The target is an RNA-binding protein from Lentilactobacillus: MELKGKQRRLLKSKANRMKPIFSVGKNGLSEVWLEEVTNAIEKRELMKINILQNADVSTDDVRNYIEKNSDIMAIQVIGRNLVLFKQAGDPDNRNVSVEVTSI

The starting antibody Fv, with each chain numbered sequentially: VH: EVQLVESGGGLVQPGGSLRLSCAASGFFNPELGIHWVRQAPGKGLEWVASIYPGIEDISYADSVKGRFTISADTSKNTAYLQMNSLRAEDTAVYYCARNIYNDRLDLELPAANYFGYWGQGTLVTVSS VL: DIQMTQSPSSLSASVGDRVTITCRASQSINNWLAWYQQKPGKAPKLLIYSASTLQSGVPSRFSGSRSGTDFTLTISSLQPEDFATYYCQQSDDDPPTFGQGTKVEIK

Backbone model:
Amino acid sequence: MELKGKQRRLLKSKANRMKPIFSVGKNGLSEVWLEEVTNAIEKRELMKINILQNADVSTDDVRNYIEKNSDIMAIQVIGRNLVLFKQAGDPDNRNVSVEVTSI
Amino acid sequence: EVQLVESGGGLVQPGGSLRLSCAASGFFNPELGIHWVRQAPGKGLEWVASIYPGIEDISYADSVKGRFTISADTSKNTAYLQMNSLRAEDTAVYYCARNIYNDRLDLELPAANYFGYWGQGTLVTVSS
Amino acid sequence: DIQMTQSPSSLSASVGDRVTITCRASQSINNWLAWYQQKPGKAPKLLIYSASTLQSGVPSRFSGSRSGTDFTLTISSLQPEDFATYYCQQSDDDPPTFGQGTKVEIK
Repeated sequence: MELKGKQRRLLKSKANRMKPIFSVGKNGLSEVWLEEVTNAIEKRELMKINILQNADVSTDDVRNYIEKNSDIMAIQVIGRNLVLFKQAGDPDNRNVSVEVTSI
Repeated sequence: EVQLVESGGGLVQPGGSLRLSCAASGFFNPELGIHWVRQAPGKGLEWVASIYPGIEDISYADSVKGRFTISADTSKNTAYLQMNSLRAEDTAVYYCARNIYNDRLDLELPAANYFGYWGQGTLVTVSS
Repeated sequence: DIQMTQSPSSLSASVGDRVTITCRASQSINNWLAWYQQKPGKAPKLLIYSASTLQSGVPSRFSGSRSGTDFTLTISSLQPEDFATYYCQQSDDDPPTFGQGTKVEIK
């Protein structure tokens, strides 16, 4: 899915009001962790995650790992936060993606 | 009421630098975009750069990428355009502009680039 | 980038005339189009956004319409203050792009 500039700005604006719901710490960047992120984003479509100060990975490392190993899009990096988007496979979970594609 | 005032234009030699400022008054919403749009003498309008400070979204026209840097100081309601490595083709009036919006939580209008507010422009001349 | 092609490049008209300016997009942009008016030495002024919605304070003699990728600005009865250059601009995709302008002159 490719996003237009206005669609990306809409997602960023929606994410601006969100708190992170997952963190990456010293132990966190793994296939098990990615499965948990994938399950969560399948229902939420848009969410924010945090890279803790004690993590041995940078925000860019986390972004690259997610994008290499999934179809999840990294919309934005804000300090140690990462905004993630994926259109849900189940139409019943499509809320954010319906709004985004309408513009 | 939103009012925009540009400053910092002038005469500069090729390869030189200038910094433009856009001071905004009135209602300020950091999720709205601040844009620079330029117009060469006798020519049409060209979008140059944008910054959405509240969502940290910055974009540049291909013609200025790597040479121009847009920034904002939200505490002063001011945007800046740092122009480096200036060329003759950068000669233009530079306008500061902002997106239209309404008082409702309408995220679609701010996300789209409709320029409802404009300053009077500041002239940049790049000449030997 | 989405190219916007305006026609005509210029026109001459008298006060009271109906004036029509057209703009064609190089691809579908749905209704994501604006029209601007610019007088010499002044900044552009937004007239219409979303193809047909009048900006606040714009006289009702201005209207916009769309047919596919063709967009039309109409001035139903030209007034002395309407002699200016008019630009279309798409906002469907980045970068926002403008037509080359249409100059409306006194006949």

Nothing here was measured; all structures and binding effects are computed predictions.

## Mutant 1: heavy 52

Heavy Tyr52Lys was predicted to be severely damaging. In the parent sequence, this CDR-H2 tyrosine lay against target Arg9, whereas the mutant had no reliable pose. An aromatic ring suits arginine's flat, charged group, so lysine probably traded a good surface for repulsion.

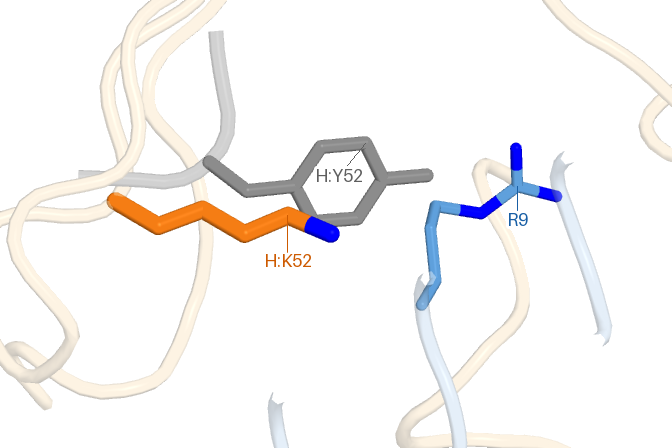
Heavy Tyr52Lys beside target Arg9, with the old side chain gray, the new one orange and target residues blue. Throughout, dashed lines are the polar contacts of just the one model drawn; the text follows the consensus of the predictions, so the two can differ.

## Mutant 2: heavy 52 and 107, light 93

Heavy Tyr52His + heavy Leu107Phe + light Asp93Lys greatly underperformed in silico. The original residues had touched target Arg9, Leu10 and Ser13, and Lys4, respectively. No dependable pose emerged. A smaller ring at Arg9 and a positive charge beside Lys4 were both plausible, inseparable causes.

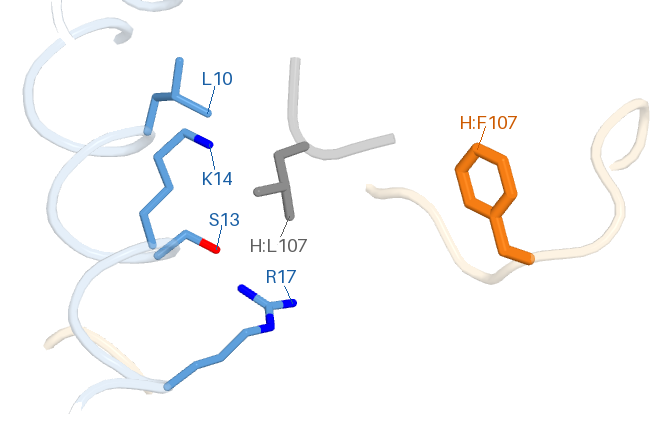
Heavy Leu107Phe overlaid on the parent pose, with target Leu10, Ser13, Lys14 and Arg17.

## Mutant 3: light 93

Predicted affinity fell with light Asp93Thr. Aspartate had rested against target Lys4, which threonine only grazed, and neighboring light Asp92 lost its backbone hydrogen bond to target Lys6. The acid may have helped settle CDR-L3 against these lysines.

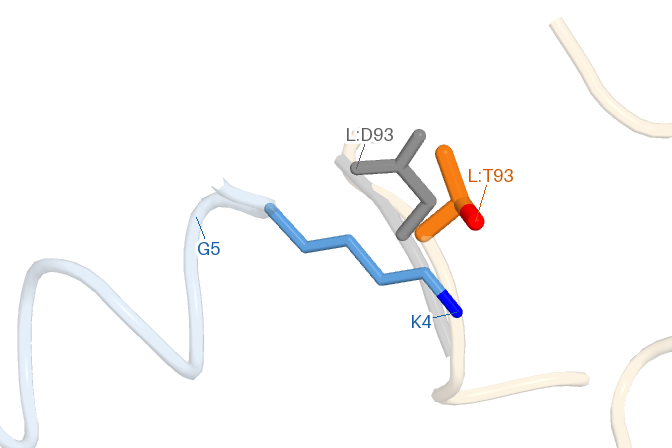
Light Asp93Thr with target Lys4 and Gly5.

## Mutant 4: heavy 55

Heavy Ile55Asp brought a large predicted loss. Isoleucine had nestled against target Arg9, Lys12 and Ser13, with a backbone hydrogen bond to Gln76; the mutant could not be placed reliably. Despite the positive charges nearby, this spot seemed to need a shaped hydrocarbon surface against the long stems of arginine and lysine.

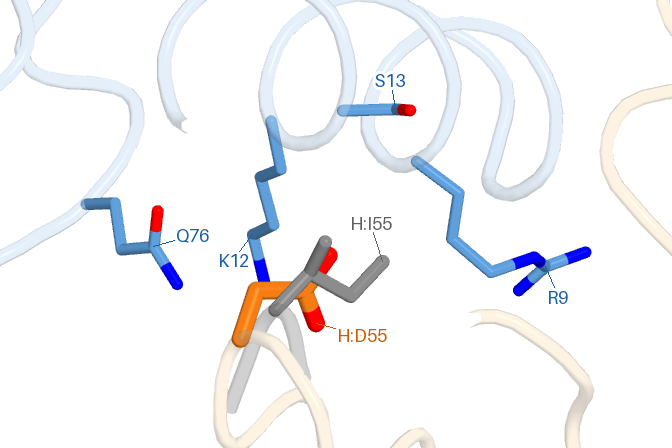
Heavy Ile55Asp overlaid on the parent pose, with target Arg9, Lys12, Ser13 and Gln76.

## Mutant 5: heavy 52 and 107, light 91

Heavy Tyr52Glu + heavy Leu107Met + light Ser91Gln was predicted to diminish binding sharply. The swaps removed the ring at target Arg9, reshaped the contact with Leu10 and Ser13, and enlarged a residue skimming Lys6. The pose became uncertain. Offering Arg9 an opposite charge was not enough in this combination.

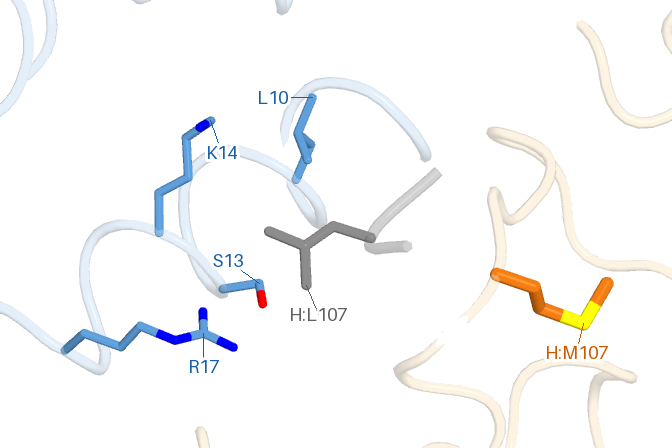
Heavy Leu107Met overlaid on the parent pose, with target Leu10, Ser13, Lys14 and Arg17.

## Mutant 6: heavy 55 and 107, light 94

For heavy Ile55Met + heavy Leu107Val + light Asp94Phe, predicted affinity dropped steeply. Both heavy swaps kept hydrophobic character but changed shape along the target helix, while the light swap removed an acid salt-bridged to target Arg9. Without a trustworthy pose, their effects could not be traced.

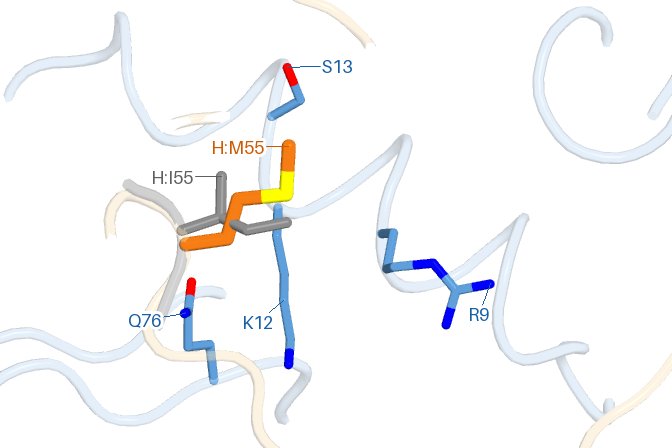
Heavy Ile55Met overlaid on the parent pose, with target Arg9, Lys12, Ser13 and Gln76.

## Mutant 7: heavy 57, light 32 and 94

Heavy Asp57Gly + light Trp32Leu + light Asp94Ser fared far worse in silico. The aspartates had formed salt bridges to target Lys12 and Arg9, respectively, and the tryptophan had covered Lys6 and Ile103. Losing both acids and a broad ring together may explain why no convincing pose remained.

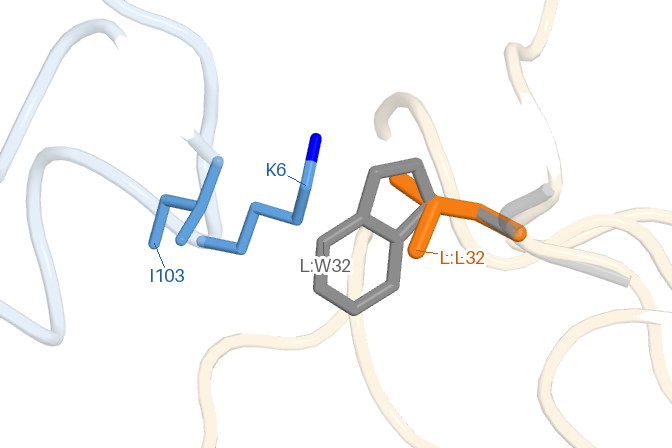
Light Trp32Leu overlaid on the parent pose, with target Lys6 and Ile103.

## Mutant 8: heavy 52 and 113, light 92

Heavy Tyr52Leu + heavy Asn113Asp + light Asp92Glu was predicted to be highly damaging. Heavy Tyr52 had pressed on target Arg9, which heavy Asn113 only brushed, and light Asp92 had salt-bridged target Lys4 and Lys6. No reliable pose was found. Losing the ring was again suspect, though the longer glutamate might also have misplaced its charge.

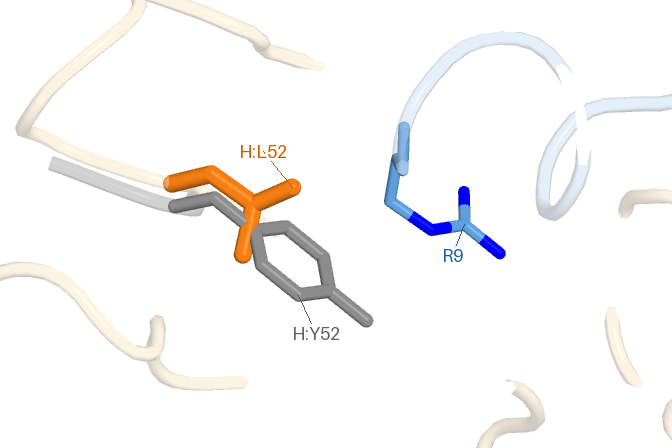
Heavy Tyr52Leu overlaid on the parent pose, with target Arg9.

## Mutant 9: heavy 54, 55 and 57

A large predicted loss followed heavy Gly54Arg + heavy Ile55Leu + heavy Asp57Gln. The glycine had scarcely reached target Asn16, but the other swaps altered the packing on Arg9, Lys12 and Ser13 and removed the acid paired with Lys12. The pose was unresolved, perhaps because CDR-H2 became more positive against a basic surface. The starting design remained the parent sequence.

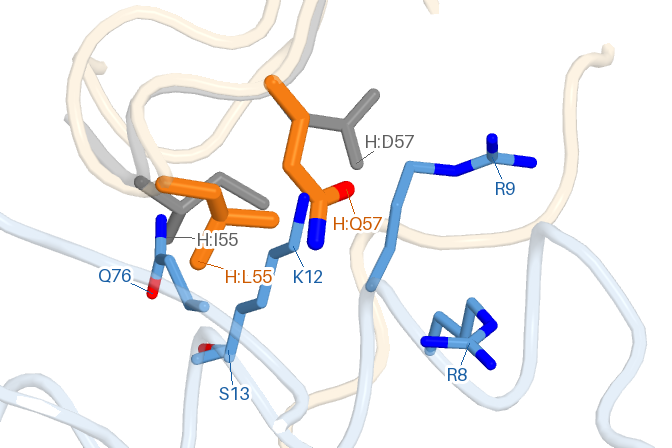
Heavy Ile55Leu + heavy Asp57Gln overlaid on the parent pose, with target Arg8, Arg9, Lys12, Ser13 and Gln76.

## Mutant 10: heavy 54, 110 and 113

Heavy Gly54Lys + heavy Pro110Leu + heavy Asn113Phe was predicted to boost binding, and became the parent sequence. The lysine, like glycine, only brushed target Asn16, and the leucine grazed Ser13 where proline had made no lasting contact. Phenylalanine turned a marginal contact with target Arg9 into real packing. A second ring on that arginine was an attractive explanation, but the swap was never tested alone.

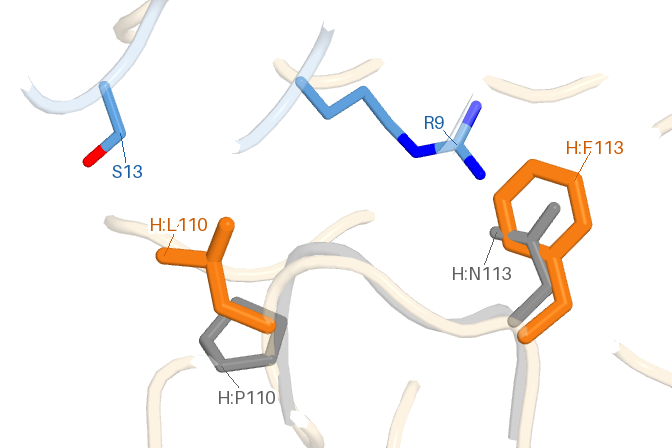
Heavy Asn113Phe + heavy Pro110Leu with target Arg9 and Ser13.

## Mutant 11: heavy 31, 101 and 104

Heavy Glu31Tyr + heavy Tyr101Asp + heavy Arg104Asp outperformed the parent sequence in silico, and all three swaps were kept. The glutamate, initially salt-bridged to target Arg17, by now only skimmed Ser13. Tyrosine lay against target Ser13 and Asn16 and hydrogen-bonded to Asn16 and Arg17. Heavy Lys54 also gained packing and a backbone hydrogen bond at target Asn16, and heavy Leu107 settled onto Ser13.

Heavy 101 and 104 made no stable target contact before or after, although their added negative charge might have suited the basic surface from a distance.

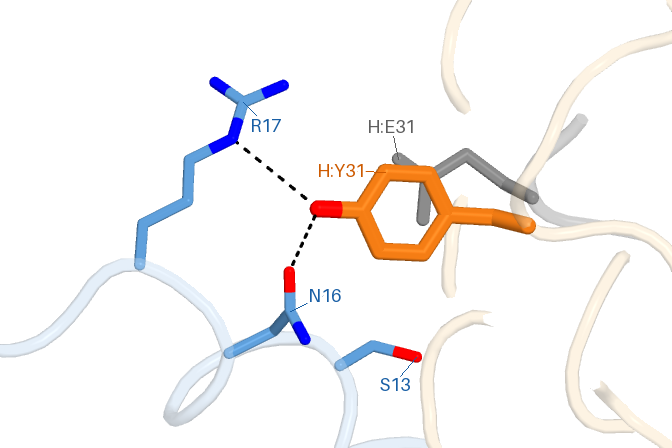
Heavy Glu31Tyr with target Ser13, Asn16 and Arg17.

## Mutant 12: light 91

Light Ser91Asp produced a predicted loss. Serine had hardly touched target Lys6, while aspartate made a backbone hydrogen bond to it, so the contacts did not explain the result. Crowding another acid beside light Asp92, Asp93 and Asp94 may have cost more than the bond returned.

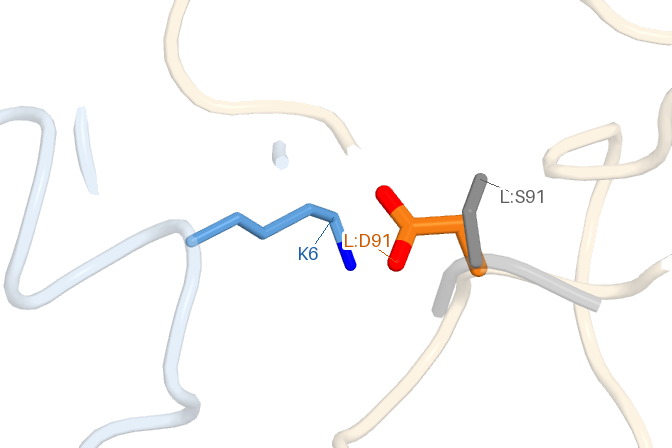
Light Ser91Asp with target Lys6.

## Mutant 13: heavy 55 and 108, light 93

Predicted affinity plunged with heavy Ile55Thr + heavy Glu108Val + light Asp93Tyr. Threonine kept the backbone bond to target Gln76 and the contact with Lys12, but exchanged Arg9 and Ser13 for Asn16. Valine still touched target Leu10 and Ile103 while removing a like charge near Glu99, and tyrosine still met Lys4.

The pose shifted, with heavy Tyr31 leaving target Ser13 and heavy Asp57 losing its packing on Arg9. This fitted an anchoring role for isoleucine, without isolating it.

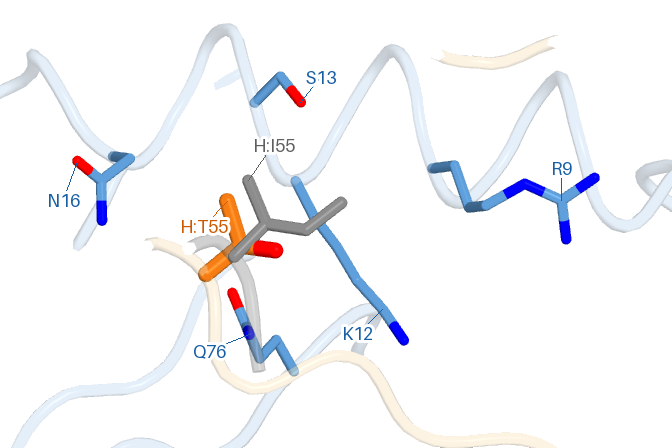
Heavy Ile55Thr with target Arg9, Lys12, Ser13, Asn16 and Gln76.

## Mutant 14: heavy 28

Heavy Phe28Thr was predicted to be advantageous and joined the parent sequence. Neither residue at this CDR-H1 position steadily touched the target, though heavy Glu108 gained packing on target Glu99. Any benefit was presumably indirect, perhaps through loop shape.

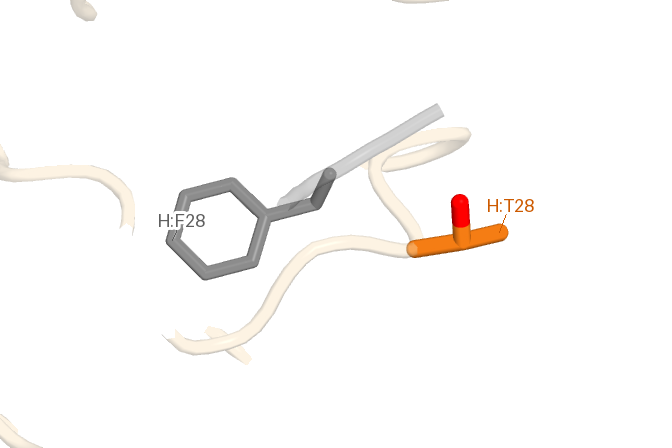
Heavy Phe28Thr, with no target residue close enough to be drawn.

## Mutant 15: heavy 107

Heavy Leu107Lys underperformed in silico. Leucine had leaned on target Ser13; lysine lost that contact and brought its positive charge near Arg17, while heavy Glu108 no longer packed on target Glu99. Repulsion and poorer fit were both likely contributors.

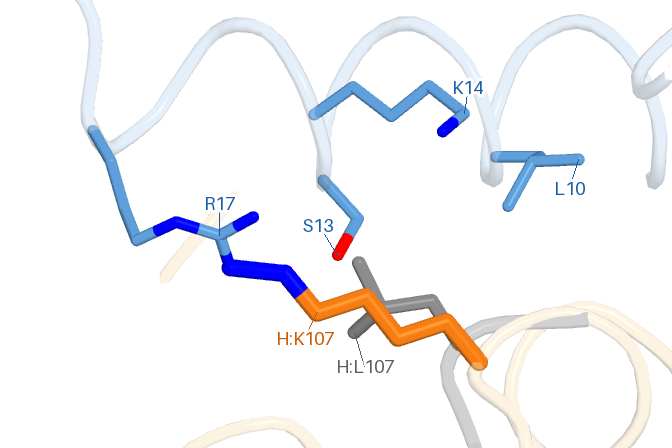
Heavy Leu107Lys with target Leu10, Ser13, Lys14 and Arg17.

## Mutant 16: heavy 54 and 111, light 93

Heavy Lys54His + heavy Ala111Leu + light Asp93Gln was predicted to diminish binding. Histidine only grazed target Ser13 and Asn16, and both it and heavy Tyr31 lost the packing and hydrogen bonds at Asn16. The new leucine kept alanine's backbone bond to target Arg9 and its packing on Arg9 and Leu10, but lost Lys6. Heavy Leu107 moved from target Ser13 to Leu10, and glutamine still touched Lys4. The weakened hold on Asn16 may have mattered, though no swap could be singled out.

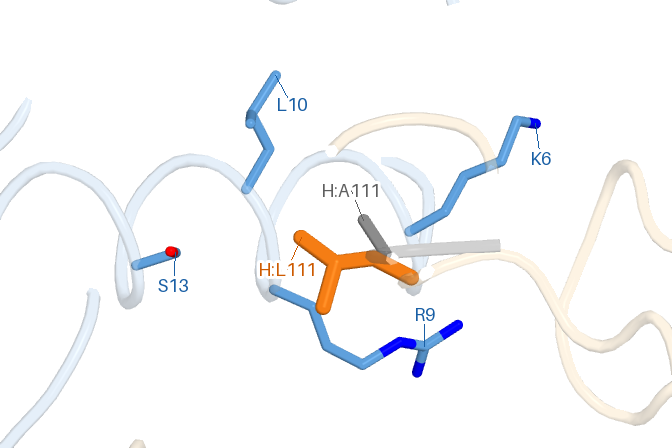
Heavy Ala111Leu with target Lys6, Arg9, Leu10 and Ser13.

## What the predictions favor

Mutant 14 was the best design, far ahead of the start in silico and with a confidently modelled interface. It carried heavy Phe28Thr + Glu31Tyr + Gly54Lys + Tyr101Asp + Arg104Asp + Pro110Leu + Asn113Phe, with the light chain unchanged.

Its sequence: VH: EVQLVESGGGLVQPGGSLRLSCAASGFTNPYLGIHWVRQAPGKGLEWVASIYPKIEDISYADSVKGRFTISADTSKNTAYLQMNSLRAEDTAVYYCARNIDNDDLDLELLAAFYFGYWGQGTLVTVSS VL: DIQMTQSPSSLSASVGDRVTITCRASQSINNWLAWYQQKPGKAPKLLIYSASTLQSGVPSRFSGSRSGTDFTLTISSLQPEDFATYYCQQSDDDPPTFGQGTKVEIK

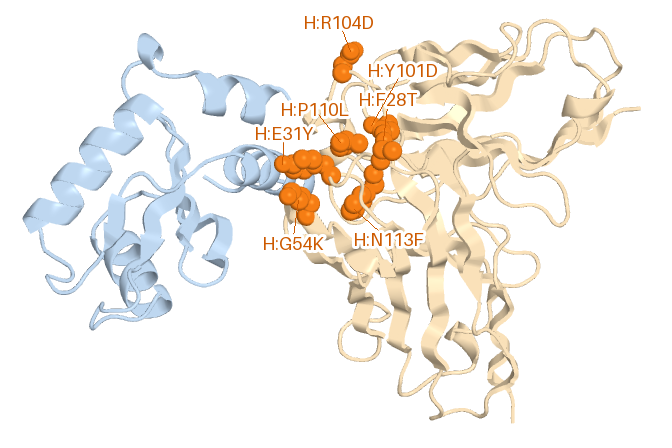
The final complex, with the target pale blue, the binder pale orange and side chains that differ from the start as orange spheres.

The predictions favored surrounding target Arg9 with aromatic rings at heavy 52 and 113, acids at heavy 57 and light 94, and backbone hydrogen bonding from the small heavy Ala111. Heavy Asp57 also paired with target Lys12. Along the helix, they favored isoleucine at heavy 55 and leucine at heavy 107, with heavy Tyr31 and Lys54 holding target Asn16. At target Lys4 and Lys6, they favored aspartates at light 92 and 93, with light Trp32 spanning Lys6 and Ile103. Several of these preferences rested only on combined swaps.

The changes to avoid were replacing heavy Tyr52, heavy Ile55 or light Asp93, putting a positive charge at heavy 107, and adding an acid at light 91. Basic as this surface was, the predictions favored well-placed acids alongside close-fitting aromatic and hydrophobic side chains over negative charge alone.